Interviewer: The target is barrier-to-autointegration factor B-like, from Haliotis.

Target sequence: MAGQREPNDPTTSQKHENFGTNSMKGKLVTALPGIGDTYGANLKKNGYEMASQVLGQFLVLKTNEEDFALWLYKTAKVDEHNAKKCYKALKEWYDRFG

Starting antibody Fv: VH: QVQLQQWGAGLLKPSETLSLTCGVYGETSFLDVWSWVRQPPGKRLEWIGEIVNSVYTNYHPSLKSRVTISLDMSKNQFSLNLTSVTAADTAVYFCARGDPSFGATFDPWGQGTLVTVSS VL: DIQMTQSPSFVSASVGDRVTITCRASQGIDDLAAWYQQKPGKAPKLVIYAASNLESGVPSRFSGSGSGTEFTLTISSLQPEDFATYYCQHHSDPPSFGQGTKLEIK

Here is the predicted structure of the unmutated complex.
């Protein structure tokens, strides 16, 4: 993937770099839009430390926005505004790669 | 926009059950958090509990054994039952929406109901 | 549980004065703090949300600041209608309110 360092212009090399799930690999839940230190700590207490685990739950819930937002509230007390931010980011990932 | 109006009996004897109802008027959201908060005379506001979409309830640990919050979607009403009241339960009781925007604040509030438990 | 501690408990001030009220959280809460105004016999009214955002319809003389554990509400030039009790609140489980600050006319 020699062209991975190219700027925002979409080329074949740029698309390969953007394609992978590497952007989530190894990232904490606080890397998710809408999930700050407080919500991240709540998620961690319930066994969700990594962003990929929250993505897993998003997929288990069949990408349903209301069910995902309810799960975020039940699990971490995430308010609706921040749950929508998180959902939107995961849904955009899913629409590209799923 | 949402408005809340509440009703119920305001004078109780010890050991009775407090029962209040809050009517919800206007446009609502799936993740609206329907809450009860009380304020003893001259003291701070105390959160009692919440219900979301008839699926999820959460109560303050100190009240959990005595509190039930219910939601009737067909009437757009939610209710508070607090059993075995004592004088310590004397307070103004408010229903409120936990606003799901920007940190889940309480807005709007019901008008409040003074509940007095005789000693 | 996260506790909110307000100071001062009481302020006596004149119209036109600048007043600052402080709220401290027992542990970090990011910007998840709100401020309410409550007049006697009335429900609380939201003034500030997410530490620094002014609620619609609230006069611009009100402002909020802070993050983490320390938050402030400031009224830059008191008006007669601002005399009330002010409460801070955090969103956590369970939610908690400060003990209040009563602002009275001198």
């Amino acid at each position: 993937m020699a062209g991975q360092r190219e700027p925002n212009d979409p080329t074949t090399s740029q698309k390969h770099e953007n394609f992978g799930t590497n952007s989530m690999k190894g990232k904490l839940v606080t890397a998710l839009p809408g999930i700050g230190d407080t919500y991240g700590a709540n998620l961690k207490k319930n066994g969700y430390e990594m962003a990929s685990q929250v993505l897993g739950q998003f997929l288990v819930l069949k990408t349903n926005e209301e069910d995902f937002a309810l799960w975020l509230y039940k699990t971490a007390k995430v308010d609706e505004h921040n749950a929508k931010k998180c959902y939107k980011a995961l849904k955009e990932w899913y629409d590209r790669f799923g | 926009q949402v408005q809340l109006q509440q009703w119920g009996a305001g004078l109780l004897k010890p050991s009775e059950t407090l029962s209040l109802t809050c009517g919800v008027y206007g446009e609502t959201s799936f993740l609206d958090v329907w809450s009860w908060v009380r304020q003893p005379p001259g003291k701070r506001l105390e959160w009692i509990g919440e219900i979301v979409n008839s699926v999820y309830t959460n109560y303050h640990p100190s009240l959990k054994s005595r509190v039930t919050i219910s939601l009737d979607m067909s009437k757009n009403q939610f209710s508070l039952n607090l059993t075995s009241v004592t004088a310590a339960d004397t307070a103004v009781y408010f229903c409120a929406r936990g606003d799901p925007s920007f940190g889940a604040t309480f807005d709007p509030w019901g008008q409040g109901t003074l509940v007095t438990v005789s000693s | 549980d996260i506790q909110m501690t307000q100071s001062p408990s009481f302020v006596s001030a004149s119209v036109g004065d600048r007043v600052t009220i402080t709220c401290r959280a027992s542990q970090g809460i990011d910007d998840l703090a709100a401020w309410y105004q409550q007049k006697p016999g009335k429900a609380p009214k939201l003034v500030i949300y997410a530490a620094s955002n002014l609620e619609s319809g609230v006069p611009s003389r009100f402002s909020g600041s802070g993050s983490g554990t320390e938050f402030t509400l400031t009224i830059s030039s008191l008006q007669p209608e601002d005399f009330a009790t002010y409460y801070c609140q955090h969103h956590s489980d369970p939610p908690s309110f400060g003990q209040g600050t009563k602002l009275e006319i001198k």

Designer: Every structure and binding outcome here is computed, and none is measured.

Interviewer: Numbering sequentially along each chain, what do VH Y56W and VH G103N do in round one?

Designer: They are predicted to destabilize the complex. Neither the start nor this variant docks reliably, so I cannot trace that to contacts.

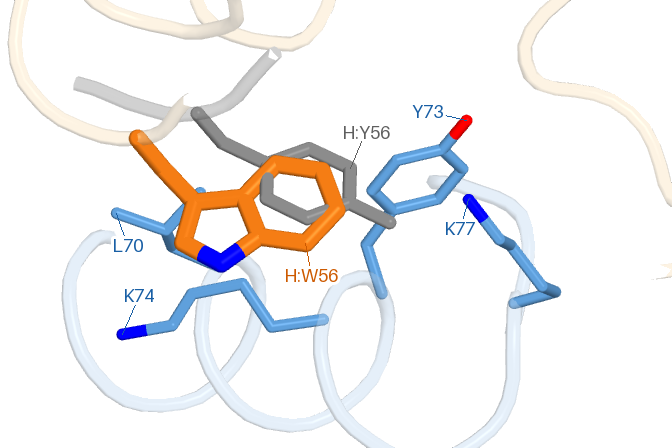
VH Y56W, old side chain gray and new orange, with target Leu70, Tyr73, Lys74 and Lys77 in blue. In every panel, a dashed line is a polar contact in that particular model; the text counts only contacts that most of the models share.

Interviewer: What about VH Y56H with VL L32F?

Designer: Destabilization is predicted. These put different rings in CDR-H2 and CDR-L1, but the binding position remains too uncertain to explain the result.

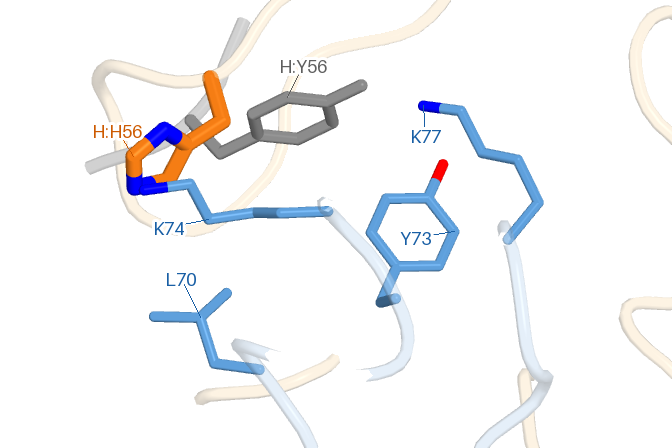
VH Y56H with target Leu70, Tyr73, Lys74 and Lys77.

Interviewer: And VH E50Q with VH Y56G?

Designer: The complex is predicted to be less stable. CDR-H2 gives up a charge and an aromatic ring, with no dependable model to show whether either matters.

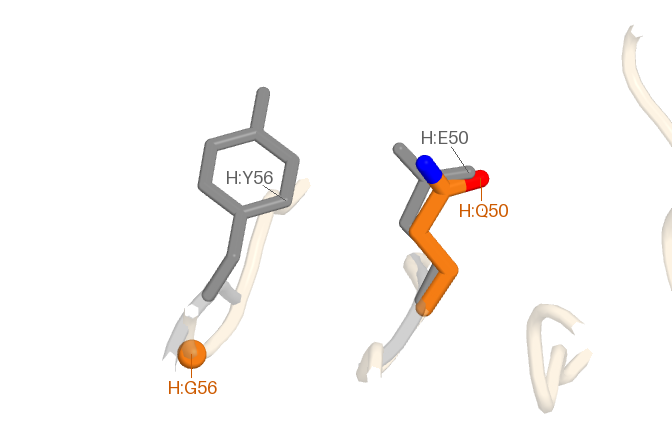
VH Y56G and VH E50Q, with no target residue near enough to draw.

Interviewer: How do VH L31F and VH F102I fare?

Designer: The prediction is destabilization. CDR-H1 gains a ring and CDR-H3 loses one, and the docking stays unresolved.

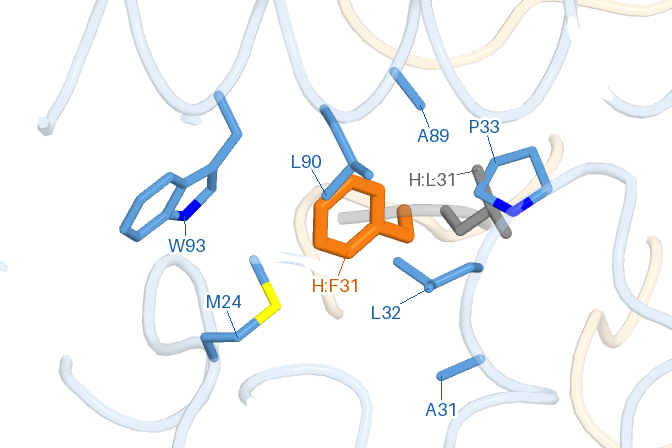
VH L31F with target residues including Met24, Leu32, Leu90 and Trp93.

Interviewer: What comes of VH L31N with VL G28F?

Designer: That pair is predicted to destabilize the complex. CDR-H1 becomes more polar and CDR-L1 bulkier, still without trustworthy contacts.

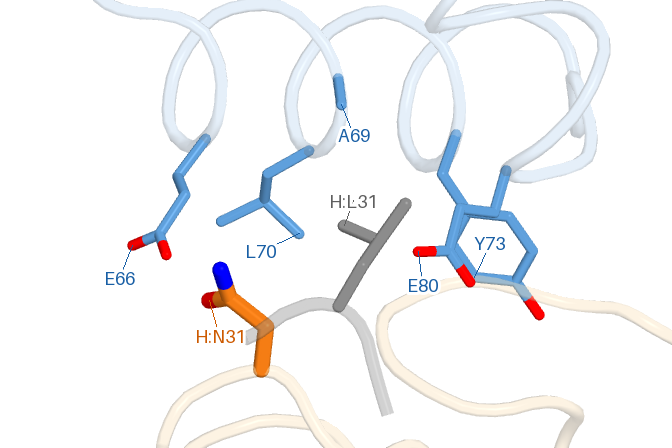
VH L31N with target Glu66, Leu70, Tyr73 and Glu80.

Interviewer: And VH Y56H alone?

Designer: It is predicted to destabilize the complex by itself. Histidine seems a poorer choice than tyrosine here, though the uncertain docking hides why. The start remains the current lead.

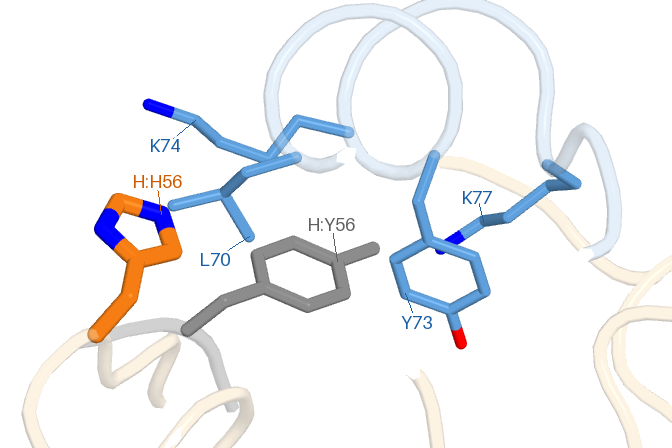
VH Y56H with target Leu70, Tyr73, Lys74 and Lys77.

Interviewer: What happens with VH L31R and VH P100R?

Designer: They are predicted to stabilize the complex greatly, and this becomes the current lead. A well-defined interface appears, with both arginines forming salt bridges to target Glu80. In CDR-H3, VH Arg100 also rests against target Tyr73 and Glu80, and makes a backbone-to-backbone hydrogen bond with Glu80. Positive charge probably suits this acidic spot, and replacing proline frees a backbone NH, but this round cannot divide the credit.

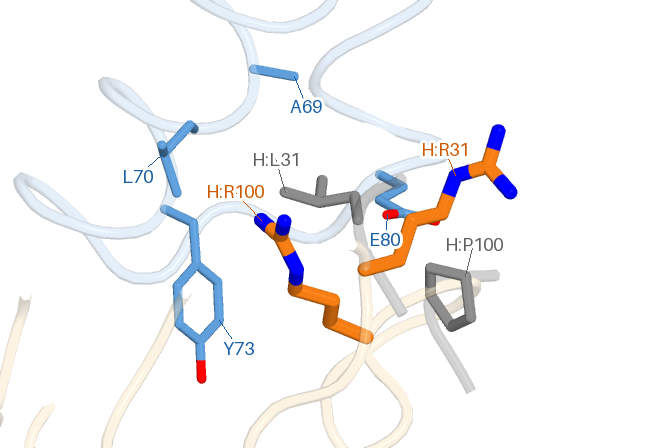
VH P100R and VH L31R with target Ala69, Leu70, Tyr73 and Glu80.

Interviewer: What do VH E50W and VL L32Y do?

Designer: Strong destabilization is predicted, and the docking becomes unreliable. In the current lead, VH Glu50 lies against target Tyr73, hydrogen-bonds to it and forms a salt bridge with target Lys77. VL Leu32 nestles against target Thr38 and Tyr39. Large rings may crowd either site, and tryptophan cannot replace the charge.

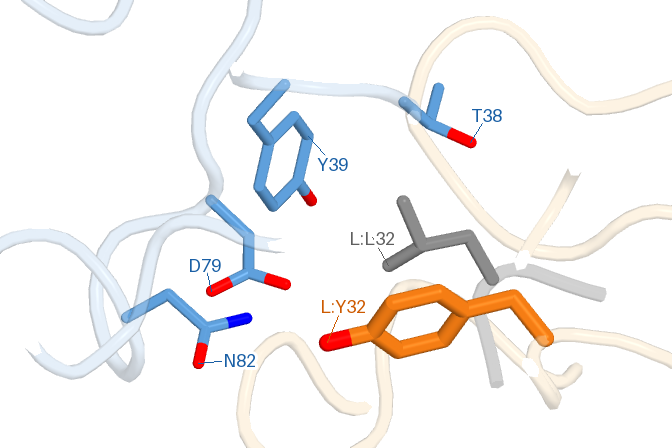
VL L32Y with target Thr38, Tyr39, Asp79 and Asn82.

Interviewer: How about VH R100Y with VH G103Y?

Designer: These are predicted to destabilize the complex severely, leaving no reliable docking. Tyrosine cannot form the salt bridge of VH Arg100 to target Glu80. The backbone of VH Gly103 hydrogen-bonds to target Asp79, a close approach that a ring might obstruct.

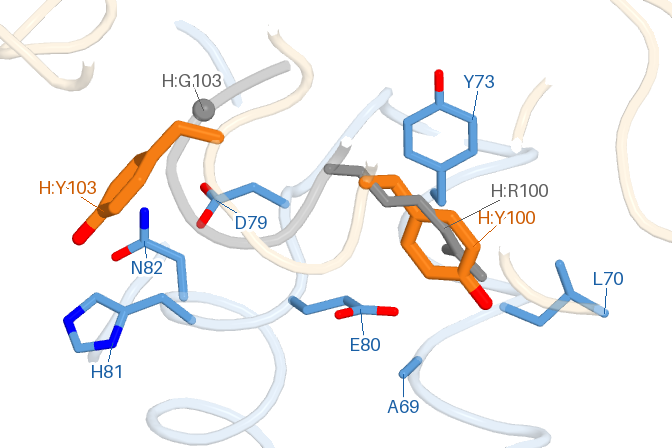
VH R100Y and VH G103Y with target Tyr73, Asp79, Glu80 and His81.

Interviewer: And VH R100K?

Designer: The predicted destabilization is large. Lysine keeps the backbone bond and packing with target Glu80, but loses the salt bridge and the contact with target Tyr73. Meanwhile VH Arg31 gains salt bridges to target Glu66 and Asp67, and VL Asp30 lets go of target Gly36 and Asp37. I infer that charge alone is insufficient, and that arginine's longer reach and flat guanidinium group matter.

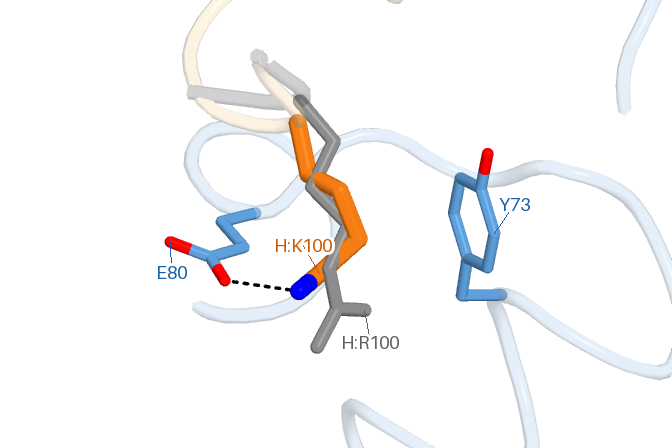
VH R100K with target Tyr73 and Glu80.

Interviewer: What is the result of VH S101T with VL D93N?

Designer: The complex is predicted to become much less stable. VH Thr101 retains serine's backbone bond to target His81. In CDR-L3, VL Asn93 still touches target Lys77 but loses a backbone hydrogen bond to target Lys45. The VH Gly103 bond to target Asp79 disappears, as do the same VL Asp30 contacts. Removing an acid near lysines could be costly, or the added methyl could shift CDR-H3.

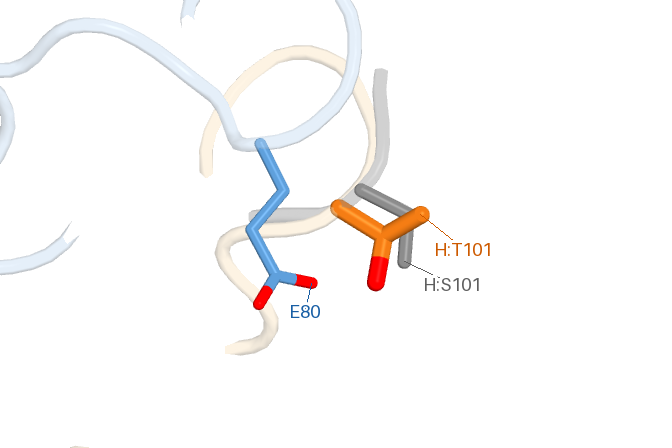
VH S101T with target Glu80.

Interviewer: What about VH V55T and VH N58D?

Designer: They are predicted to stabilize the complex, and both enter the current lead. VH Asn58 only grazes target Lys74 and Lys77, whereas aspartate forms a salt bridge with Lys77. VH position 55 makes no lasting contact either way. VH Arg31 gains a bridge to target Glu66, while VH Val52 and Asn53 lose packing against target Tyr73 and Leu70, respectively. The added charge pairing is a plausible cause, though neither substitution is isolated.

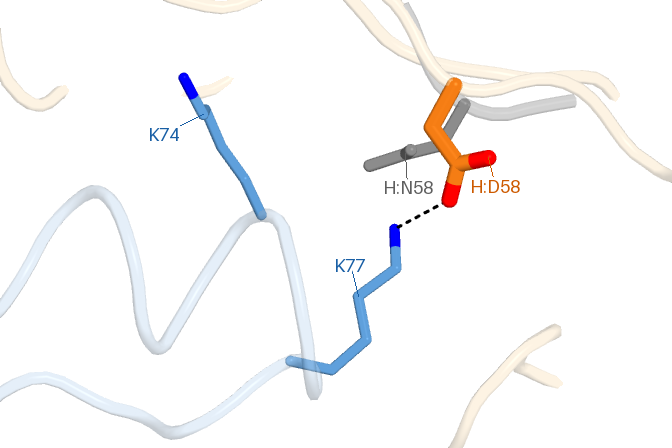
VH N58D with target Lys74 and Lys77.

Interviewer: And VH E50D with VL H91Y?

Designer: A steep loss of stability is predicted. The shorter VH Asp50 keeps the hydrogen bond to target Tyr73 and the bridge to Lys77, but loses its packing against that ring. VL His91 sits against target Tyr39 and Lys77 and hydrogen-bonds to the Lys77 backbone, while tyrosine merely brushes Lys77. Either change could spoil a close fit.

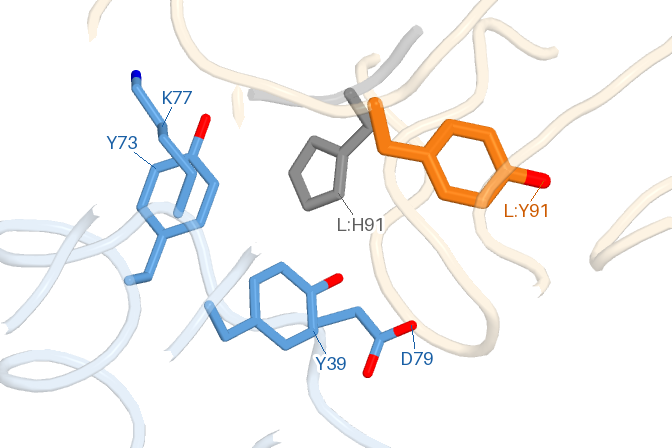
VL H91Y with target Tyr39, Tyr73, Lys77 and Asp79.

Interviewer: How do VH F30D and VH G103Y turn out?

Designer: They are predicted to destabilize the complex sharply. VH position 30 loses a faint contact with target Glu66, which might repel aspartate. VH Tyr103 only skims target Asp79 and Asn82, without glycine's backbone bond. Both rounds containing this tyrosine fare badly, hinting at limited room, although each includes another substitution.

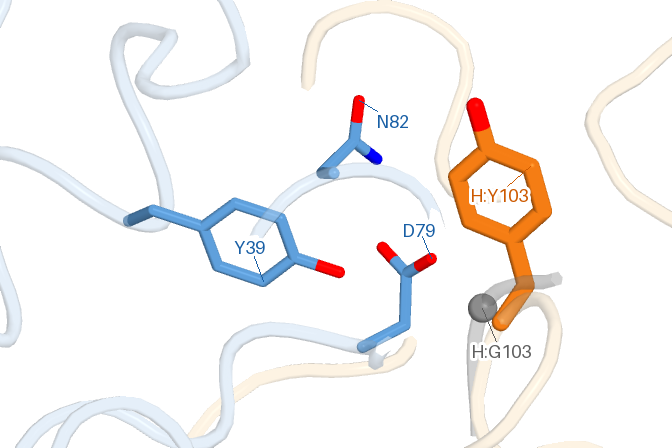
VH G103Y with target Tyr39, Asp79 and Asn82.

Interviewer: What do VH N53S and VH Y56K do?

Designer: Predicted stability is essentially unchanged, so the current lead stays. VH Lys56 lies along target Lys74, as tyrosine does, and adds a hydrogen bond to its backbone. VH Ser53 gains glancing contacts with target Leu70 and Lys74, and VH Arg31 and Val52 gain packing. Repulsion between the lysines may offset these additions.

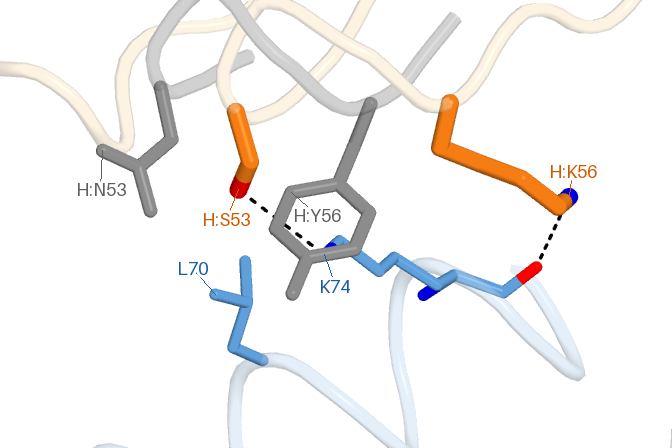
VH Y56K and VH N53S with target Leu70 and Lys74.

Interviewer: And VL S92V?

Designer: This substitution is predicted to stabilize the complex and joins the current lead. Serine only lightly contacts target Thr38, Asn42 and Lys77, while valine fits against Thr38, perhaps meeting its methyl group. The gain comes despite losing the VH Arg31 bridge to target Glu66 and the VL Asp30 contacts with target Gly36 and Asp37, so those look dispensable.

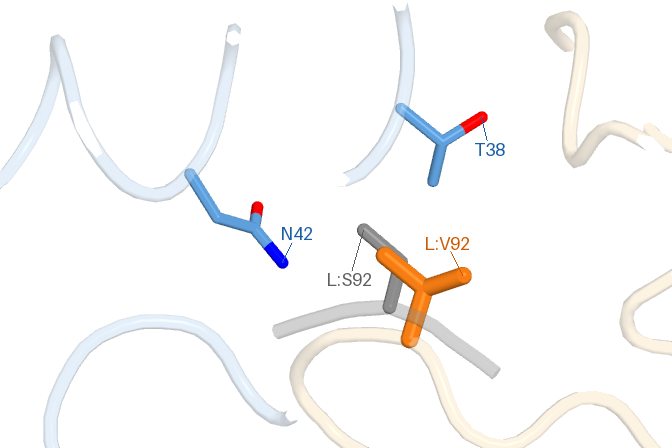
VL S92V with target Thr38 and Asn42.

Interviewer: What about VH R31L with VL A33L?

Designer: They are predicted to leave stability about level, and neither is kept. VH Leu31 leans against target Glu80 in place of arginine's salt bridge, while VL position 33 stays off the target. VH Phe30 gains packing against target Glu66, VL His91 bonds to the target Lys77 backbone, and VH Arg100 loses some Glu80 packing. Since leucine is the starting residue at VH 31, VH Arg100 seems the more important arginine.

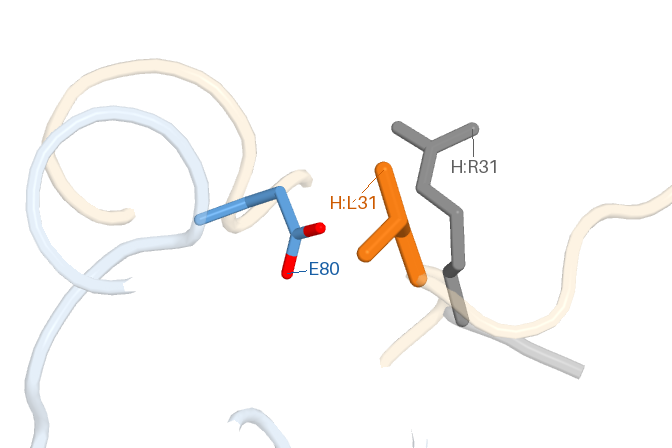
VH R31L with target Glu80.

Interviewer: And VH G98V with VH A104V?

Designer: Stabilization is predicted, and both go into the current lead. Neither original residue has a persistent target contact, but both valines press against target Tyr73, and VH Val104 also reaches Asp79. They probably fill spare space around the ring. VH Arg31 trades its bridge to target Glu80 for one to Asp67 and meets target Leu70, while the VL Val92 backbone bonds to target Asn42.

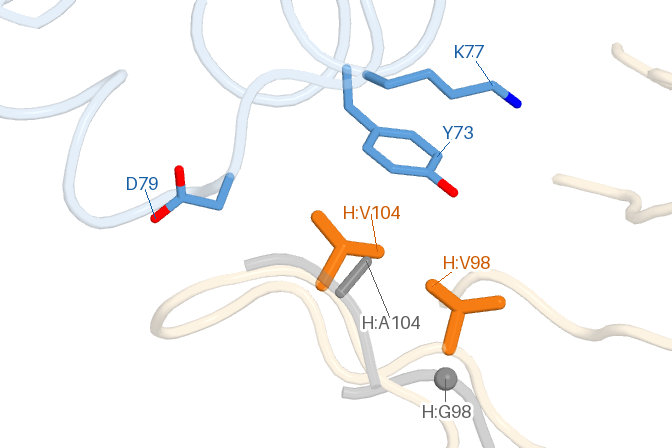
VH A104V and VH G98V with target Tyr73, Lys77 and Asp79.

Interviewer: Which design comes out best overall?

Designer: That one, carrying VH L31R, V55T, N58D, G98V, P100R and A104V, plus VL S92V. Its complex is predicted to be far more stable than the start's, with a confidently modelled interface.

Final sequence: VH: QVQLQQWGAGLLKPSETLSLTCGVYGETSFRDVWSWVRQPPGKRLEWIGEIVNSTYTDYHPSLKSRVTISLDMSKNQFSLNLTSVTAADTAVYFCARVDRSFGVTFDPWGQGTLVTVSS VL: DIQMTQSPSFVSASVGDRVTITCRASQGIDDLAAWYQQKPGKAPKLVIYAASNLESGVPSRFSGSGSGTEFTLTISSLQPEDFATYYCQHHVDPPSFGQGTKLEIK

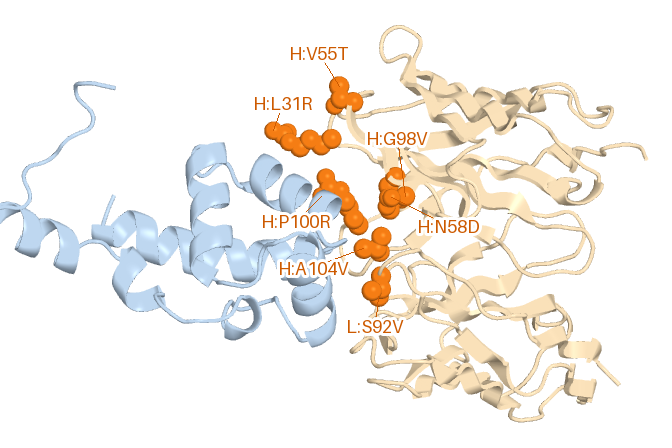
The whole final complex, target pale blue and binder pale orange, with changed side chains as orange spheres.

Interviewer: What does this target want from a binder?

Designer: The predictions favor surrounding target Tyr73 with compact nonpolar side chains, here VH Val33, Val98 and Val104, and with hydrogen bonds from VH Glu50 and VL His91. They favor arginine at VH 100, spanning target Leu70, Tyr73 and Glu80, while the CDR-H3 backbone bonds to target Asp79, Glu80 and His81.

Acids suit the target's lysines, with VH Glu50 and Asp58 at Lys77 and VL Asp93 at Lys45. Aliphatic VL Leu32 and Val92 suit the patch around target Thr38. VH position 31 appears more forgiving.

The predictions disfavor lysine at VH 100. Less certainly, because those substitutions come in pairs, they disfavor large rings at VH 50, 100 and 103 or VL 32 and 91, shortening VH Glu50, and neutralizing VL Asp93.